Side-chain swaps in a helical minibinder against a cyanobacterial FHA domain

The target was an FHA domain-containing protein from Cyanobacteriota, with the sequence: MITLTLLHPLQSIPVQNWTFGTESVVRVGRSTDNDVVLYSAVVSRHHVELRQDGDQWKVVNLGTNGTYIDGKRVDECDAKDGLIIRLASSGPKIQIRLEGEDNENSSVGTTSKRSSKMNANDKSKDTLVNQDT

The starting design was a minibinder of 92 residues: DRANATPAEKALDKEVKRLFDELADLFEDFYKKNNVPDEEKATIDDLNYSLNQALAQLRLVGLRNTLRRIIRGMKKDPLAEFKKLLRYVRAQ

Predicted starting complex, target first:
Amino acid sequence: MITLTLLHPLQSIPVQNWTFGTESVVRVGRSTDNDVVLYSAVVSRHHVELRQDGDQWKVVNLGTNGTYIDGKRVDECDAKDGLIIRLASSGPKIQIRLEGEDNENSSVGTTSKRSSKMNANDKSKDTLVNQDT
Amino acid sequence: DRANATPAEKALDKEVKRLFDELADLFEDFYKKNNVPDEEKATIDDLNYSLNQALAQLRLVGLRNTLRRIIRGMKKDPLAEFKKLLRYVRAQ
């Protein structure tokens, strides 16, 4: 099981999360065909993938503005629990959680939970786009 | 998610997504030309989360109108529009 949490870029407060129980590839980008869609000017349409290789998850950059860990660009790295990646040097931060894999990593094997919906985070304040159709 | 959307609703959804792409290009160009600090880019990305929430709630006409206004401002006087957006987000 892998959980991606979008963090507020300035406050590092959780804004939204996605949980994937059965997927071996999680696609992240600005395009709506990704598993995690991020509407950011500096995020590529297909920016980064989380790929499961055995019992290890890898972060693989596809974006032209890069993917960063601790301010350093990476092309590919192993994901560990709690890793924070940043899409572009100034873009969104995503925290990766590898929860429940010990319990879910038996031969019955994958977590059965998958993200079927984006959970809108509780941004309860009014927006400048508050015009109804 | 919108299996029963009318042709007009599908067209509006497509236009809104096109406007997001156009705005993203305008911000990217502005960031490069003005060496915008990372903190300010991150502040504007918080605006993008609010706009994404409107899209998820299918408030497409209001979102289209808002995107058009911001795009027009970024084209007319990008520094003024950018400062206005920063001030708006920081007040939230």
């Amino acid at each position: 099981m892998i959980t991606l949490t979008l963090l507020h870029p300035l406050q590092s407060i959780p804004v939204q999360n996605w949980t994937f129980g059965t997927e071996s590839v999680v696609r992240v980008g600005r395009s709506t065909d990704n598993d995690v869609v991020l509407y950011s000017a500096v995020v590529s349409r297909h920016h980064v993938e989380l790929r499961q290789d055995g019992d290890q998850w890898k972060v693989v950059n596809l974006g032209t503005n890069g993917t960063y860990i601790d301010g350093k660009r990476v092309d590919e790295c192993d994901a560990k629990d709690g890793l924070i990646i940043r899409l572009a040097s100034s873009g969104p931060k995503i925290q990766i959680r590898l929860e429940g894999e010990d319990n879910e990593n038996s031969s019955v094997g994958t977590t059965s939970k998958r993200s079927s919906k984006m959970n809108a985070n509780d941004k309860s304040k009014d927006t400048l786009v508050n015009q109804d159709t | 998610d919108r299996a029963n959307a009318t042709p007009a609703e599908k067209a509006l959804d497509k236009e809104v997504k096109r406007l997001f792409d156009e705005l993203a290009d305008l911000f990217e160009d502005f960031y490069k030309k003005n060496n915008v600090p990372d903190e300010e880019k991150a502040t504007i990305d918080d605006l993008n989360y609010s706009l994404n929430q409107a899209l998820a709630q299918l408030r497409l006409v209001g979102l289209r109108n808002t995107l058009r206004r911001i795009i027009r401002g970024m084209k007319k006087d990008p520094l003024a529009e950018f400062k206005k957006l920063l001030r708006y987000v920081r007040a939230q």

The site on the target was formed by loops and their neighbouring strands. It included the basic residues Arg30 and Arg45, a loop running through Tyr39, Ser40, Ala41 and Val42, a stretch from Ser89 to Pro92, and a largely nonpolar patch around Leu6, His8, Pro9, Leu10 and Val15. The starting design, which served as the first baseline, met this surface with helices 1 and 2. All structures and effects on binding described here were computed by a predictive model, and none was measured.

The first variant changed alanine 24 to glutamate in binder helix 1, where the alanine had rested against target Arg30 and Ala41. Predicted binding showed a loss relative to the baseline. The variant could not be placed reliably on the target. Although glutamate complements arginine in charge, the space here was probably too tight for it.

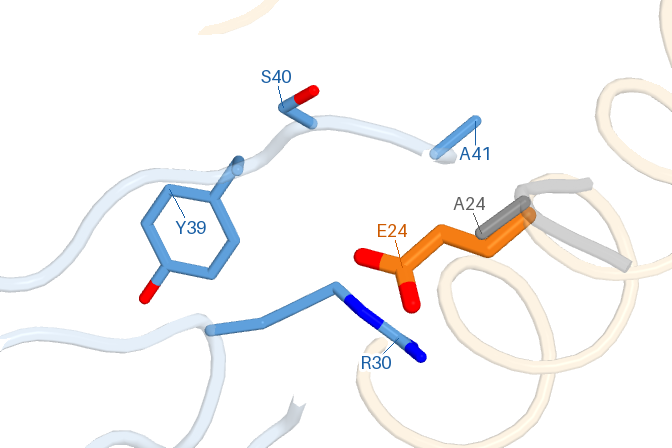
Alanine 24 to glutamate, laid onto the earlier pose, with the old side chain in gray, the new one in orange and target Arg30, Tyr39, Ser40 and Ala41 in blue. Only one of the repeated predictions is pictured each time, with dashes for its possible hydrogen bonds; the text goes by what most predictions agree on, which may be fewer bonds.

In binder helix 2, lysine 41 to glutamate replaced a residue that grazed target Ser90. The predicted affinity trailed that of the baseline, and no dependable binding geometry emerged. So light a contact hardly explained the loss, although the charge reversal may have been unfavourable beside the binder's own Asp38 and Asp45.

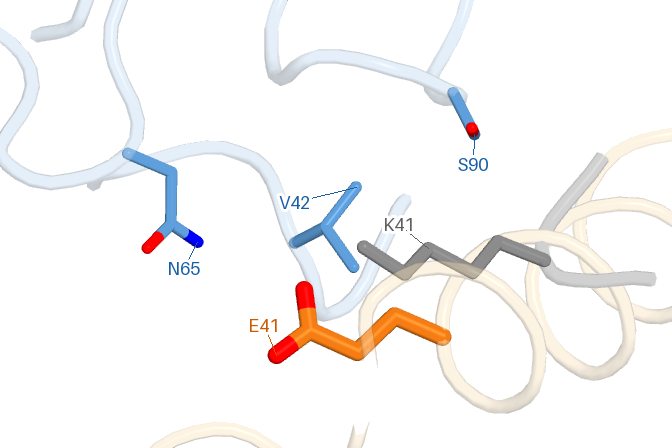
Lysine 41 to glutamate, with target Val42, Asn65 and Ser90.

Further along helix 2, glutamine 53 to methionine altered a position with no consistent target contact. The prediction was that binding stayed flat. The binder shifted, its Asn48 met target Ser40, and the methionine brushed target Val15, presumably burying too little surface to matter.

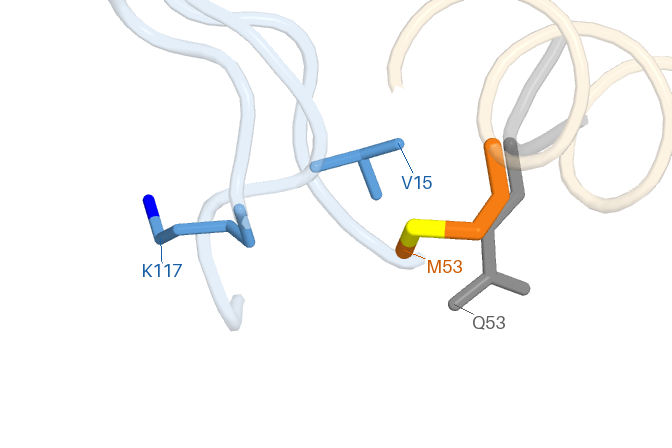
Glutamine 53 to methionine, with target Val15 and Lys117 and the old binder laid onto the new pose.

Tyrosine 88 to isoleucine lay in binder helix 4, where the tyrosine had no lasting hold on the target. The model estimated that the swap left binding about the same. Isoleucine packed against Leu128 in the target's polar C-terminal stretch, which may be too flexible to offer a useful anchor.

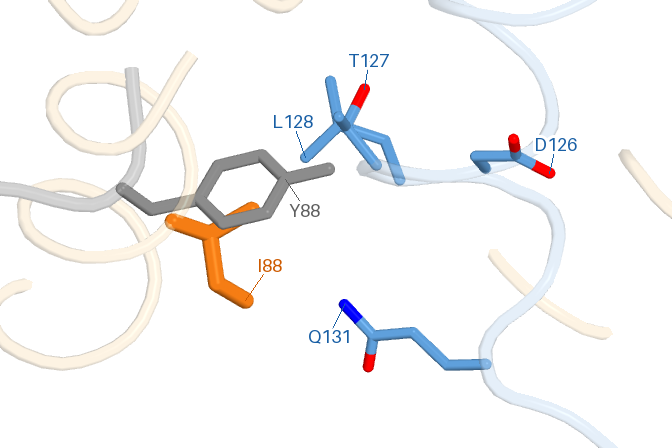
Tyrosine 88 to isoleucine, with target Asp126, Thr127, Leu128 and Gln131.

Threonine 43 to phenylalanine enlarged a helix 2 residue that had not steadily engaged the target. Computed binding was on a par with the baseline. The ring reached target Leu10 in a shifted pose, where binder Asn48 met target Ser40, binder Arg59 formed a salt bridge with target Asp126, and binder Tyr88 hydrogen-bonded to the backbone of target Thr127. These mostly peripheral additions apparently counted for little.

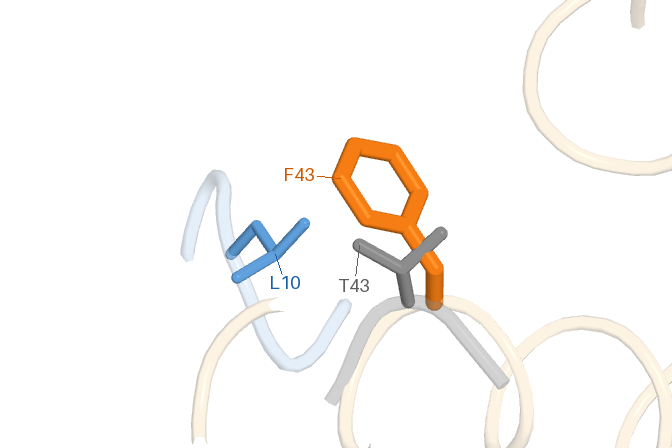
Threonine 43 to phenylalanine, with target Leu10.

Aspartate 45 to tyrosine replaced the helix 2 side chain that hydrogen-bonded to target Ser40. The modelled affinity fell short of the baseline's, and the binder's position became uncertain. Losing the hydrogen bond, forcing a large ring against the target's loops, or both could have been responsible.

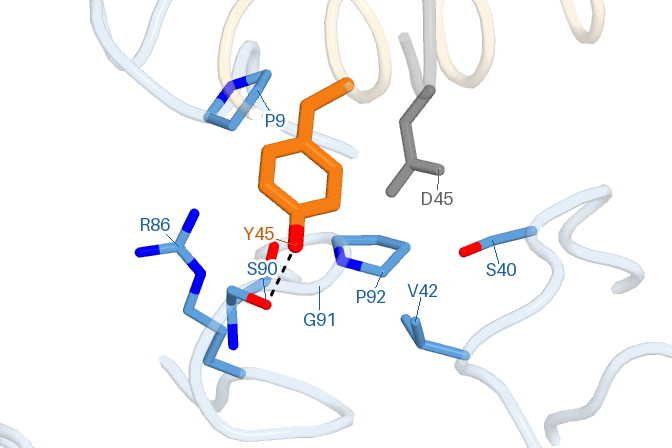
Aspartate 45 to tyrosine, with target Pro9, Ser40, Val42, Arg86 and Ser90 to Pro92.

In binder helix 3, valine 61 to threonine introduced a hydroxyl at a position out of the target's reach. The computed verdict was essentially no change in binding. Threonine made no regular contact either, which probably explained the result, although a change of pose brought binder Gln53 against target Val15.

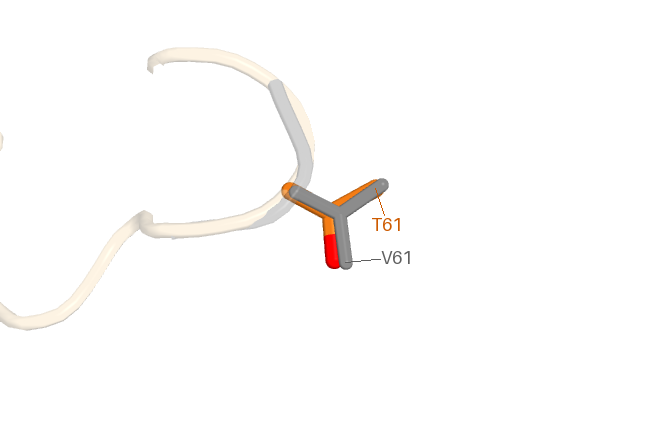
Valine 61 to threonine, with the old binder laid onto the new pose and no target residue near enough to draw.

Leucine 55 to isoleucine moved the branch point of a helix 2 side chain that lay against target Tyr39. By the model's estimate, binding hardly changed. The pose shifted and isoleucine only skimmed the tyrosine, suggesting that close packing from this position was dispensable.

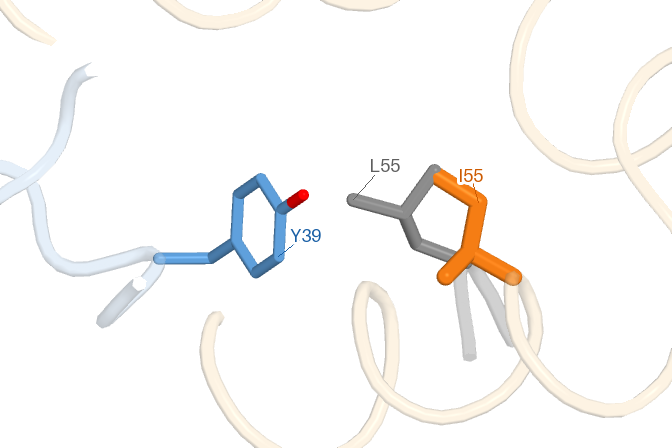
Leucine 55 to isoleucine, with target Tyr39 and the old binder laid onto the new pose.

Isoleucine 70 to asparagine put a polar residue at a helix 3 position lacking stable target contacts. Predicted binding came out level with the baseline. The binder resettled with its Asn48 against target Ser40, but Asn70 found no steady partner, consistent with a position that contributed little to the interface.

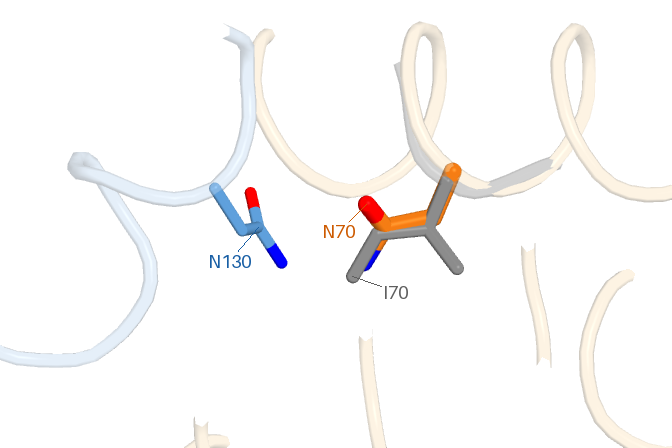
Isoleucine 70 to asparagine, with target Asn130 and the old binder laid onto the new pose.

Arginine 59 to leucine removed a charge from the binder loop after helix 2, where the arginine had no persistent target partner. The expected affinity roughly equalled the baseline's. Leucine was likewise unengaged, while in the altered pose binder Tyr49 hydrogen-bonded to the backbone of target His8 and Ile13. Such bonds may merely have replaced those to water.

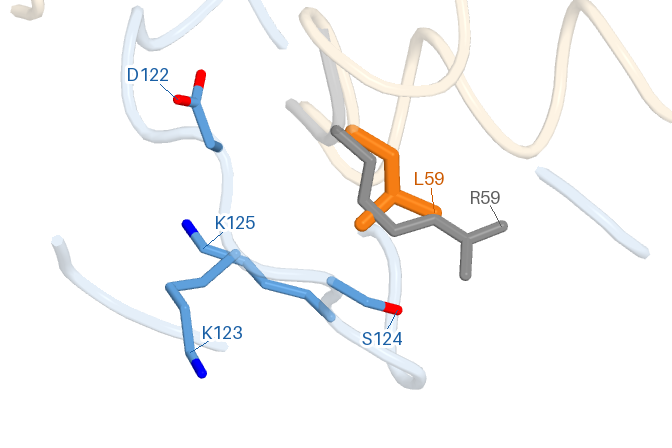
Arginine 59 to leucine, with target Asp122 to Lys125 and the old binder laid onto the new pose.

Glutamine 53 to aspartate placed an acid at a helix 2 position where glutamine made no regular target contact. Binding was predicted to be flat. Aspartate also lacked a partner, though the binder moved and its Asn48 met target Ser40. With methionine and aspartate both tolerated, this position seemed fairly indifferent to chemistry, and the starting design remained the baseline.

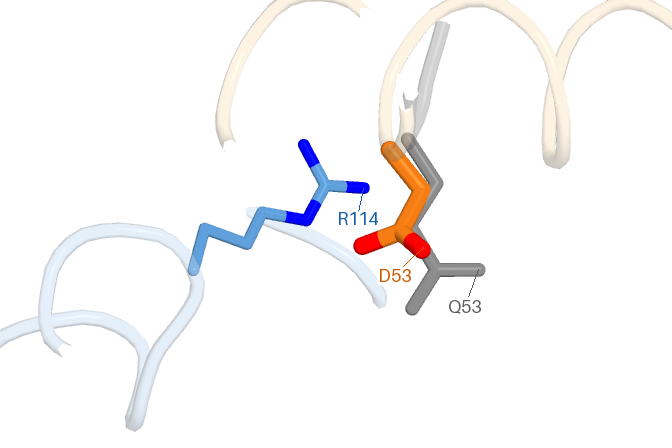
Glutamine 53 to aspartate, with target Arg114 and the old binder laid onto the new pose.

Asparagine 48 to phenylalanine changed a helix 2 residue that lay against target Tyr39 and hydrogen-bonded to its backbone. The model estimated that the swap greatly boosted binding, and this variant became the baseline. The ring gave up the hydrogen bond and spread across target Tyr39, Ser40 and Ala41. Covering this loop with a broad nonpolar face was probably worth more than the polar interaction it replaced.

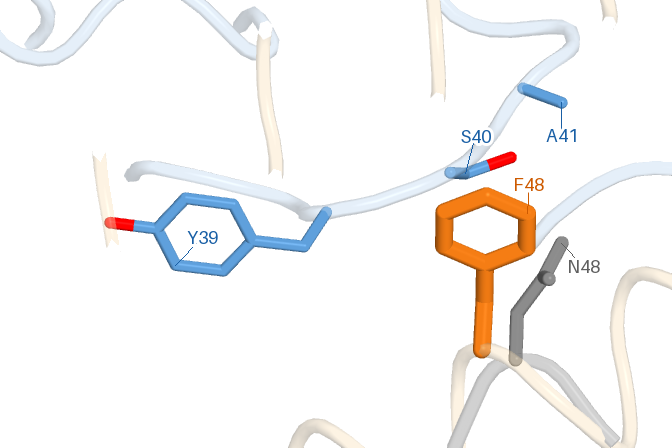
Asparagine 48 to phenylalanine, with target Tyr39, Ser40 and Ala41.

With binder Phe48 retained, tyrosine 88 to arginine added a charge in helix 4, where the tyrosine still had no firm target contact. The predicted result for binding was parity with the baseline, and the swap was not kept. Arginine formed no lasting contact, and binder Tyr31 left target Ala41 as the pose shifted. Like the isoleucine variant, this suggested that position 88 mattered little.

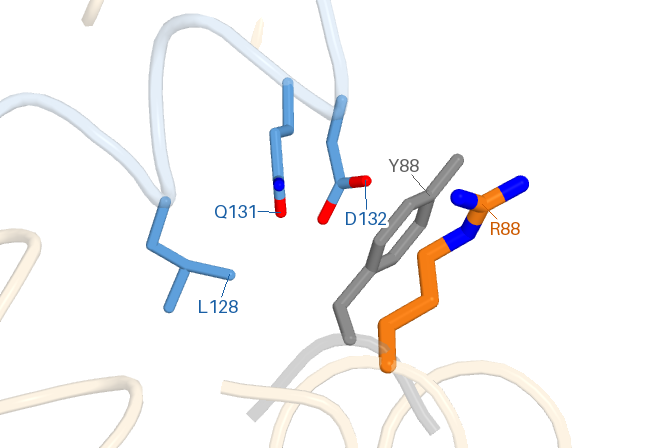
Tyrosine 88 to arginine, with target Leu128, Gln131 and Asp132.

Alanine 5 to methionine lengthened a residue in the binder's N-terminal loop, away from the target. The predicted affinity exceeded that of the baseline, and Met5 was carried forward with Phe48. Methionine did not engage the target either, but the pose shifted and binder Asn52 gained a hydrogen bond to the backbone of target Tyr39. The effect was presumably indirect, and the contacts did not reveal how it arose.

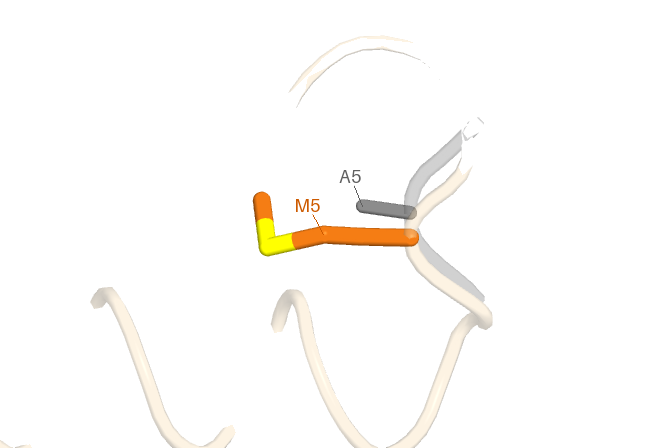
Alanine 5 to methionine, with the old binder laid onto the new pose and no target residue near enough to draw.

Glutamate 28 to methionine replaced a helix 1 acid that, in this baseline, formed a salt bridge with target Arg30. The prediction was that binding went down, so glutamate stayed. Methionine lay against target Val42 instead, and the binder moved so that its Asp38 took over from its Ala42 against target Ser90. The new nonpolar contact apparently did not repay the lost charge pairing.

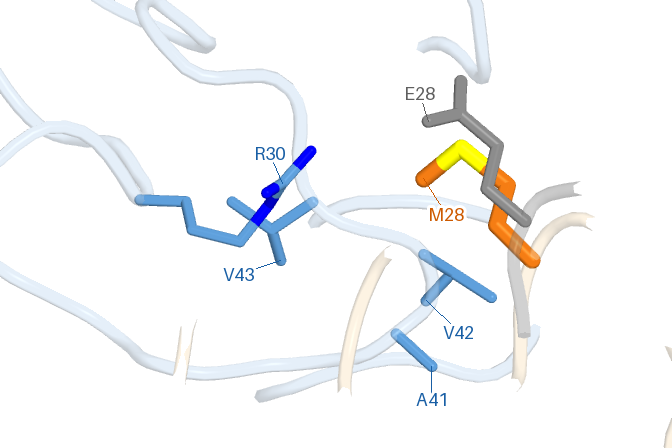
Glutamate 28 to methionine, with target Arg30, Ala41, Val42 and Val43.

Tyrosine 49 to phenylalanine removed the hydroxyl from a helix 2 ring seated on target Leu6, His8, Pro9 and Val15. The model estimated a large boost in binding, and the swap joined the baseline. The pose adjusted, but phenylalanine kept the same neighbours, so new contacts did not explain the gain. A plausible reason was that this mostly nonpolar patch could now be covered without the cost of stripping water from a hydroxyl.

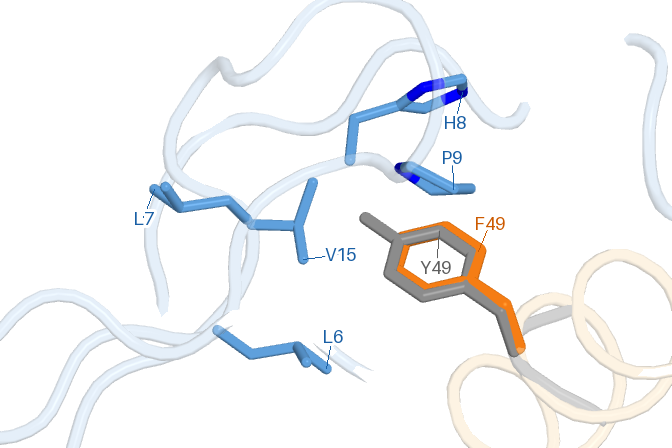
Tyrosine 49 to phenylalanine, with target Leu6 to Pro9 and Val15, and the old binder laid onto the new pose.

Aspartate 46 to arginine reversed the charge of a helix 2 residue in glancing contact with target Pro9. Predicted binding showed a gain over the baseline, and the swap was kept. Arginine lay along target Pro9 and Leu10, while binder Phe48 lost its contact with target Tyr39. As the arginine formed no salt bridge with the target, its longer aliphatic reach was the likelier source of the benefit, although charge may have contributed.

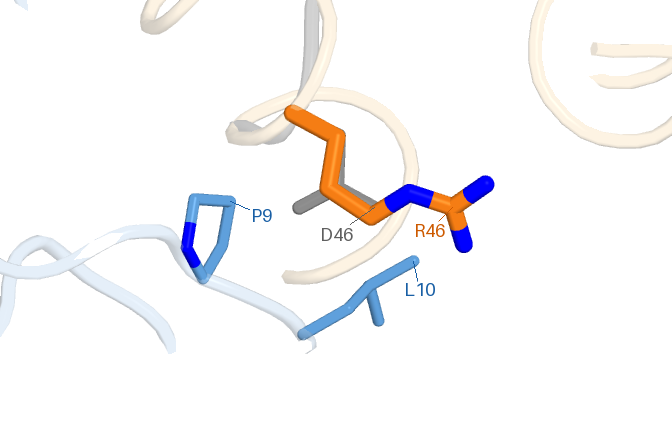
Aspartate 46 to arginine, with target Pro9 and Leu10 and the old binder laid onto the new pose.

The best design overall combined Met5, Arg46, Phe48 and Phe49. Its interface was modelled with confidence, and it was predicted to bind far better than the starting design.

Its sequence was: DRANMTPAEKALDKEVKRLFDELADLFEDFYKKNNVPDEEKATIDRLFFSLNQALAQLRLVGLRNTLRRIIRGMKKDPLAEFKKLLRYVRAQ

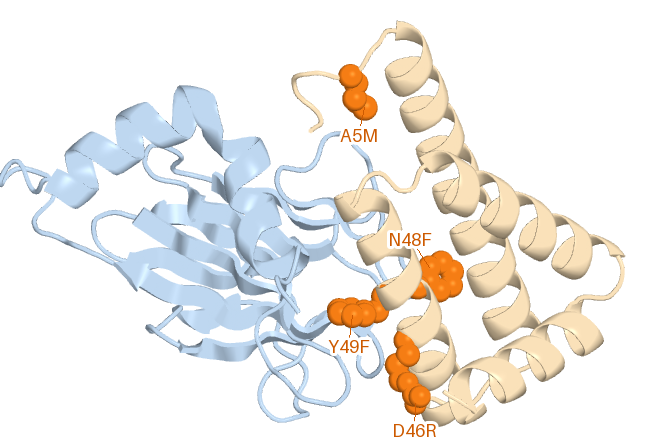
The whole final complex, with the target in pale blue, the binder in pale orange and the side chains that differ from the start as orange spheres.

Taken together, the predictions favoured a binder with nonpolar aromatic rings on helix 2. Phenylalanine at position 48, over target Ser40 and Ala41, and at position 49, on target Leu6, His8, Pro9 and Val15, gave the largest computed gains. Beside them, the preferred residues were a long arginine at position 46, reaching target Pro9 and Leu10, a compact aspartate at position 45, hydrogen-bonded to target Ser40, and lysine at position 41, against target Val42. Binder Lys17, Phe20, Asn52 and Leu55 surrounded target Tyr39, although of these only position 55 was varied.

On helix 1, the predictions favoured acidic side chains around a small residue at position 24. Binder Asp21, Asp25 and Glu28 paired with target Arg30, and Asp21 and Asp25 also with target Arg45. The choices to avoid were glutamate at position 24 or 41, tyrosine at position 45 and methionine in place of the acid at position 28. Swaps in helices 3 and 4 and added contacts with the target's C-terminal stretch made little predicted difference. Away from the interface, only methionine at position 5 was favoured, for reasons that remained unclear.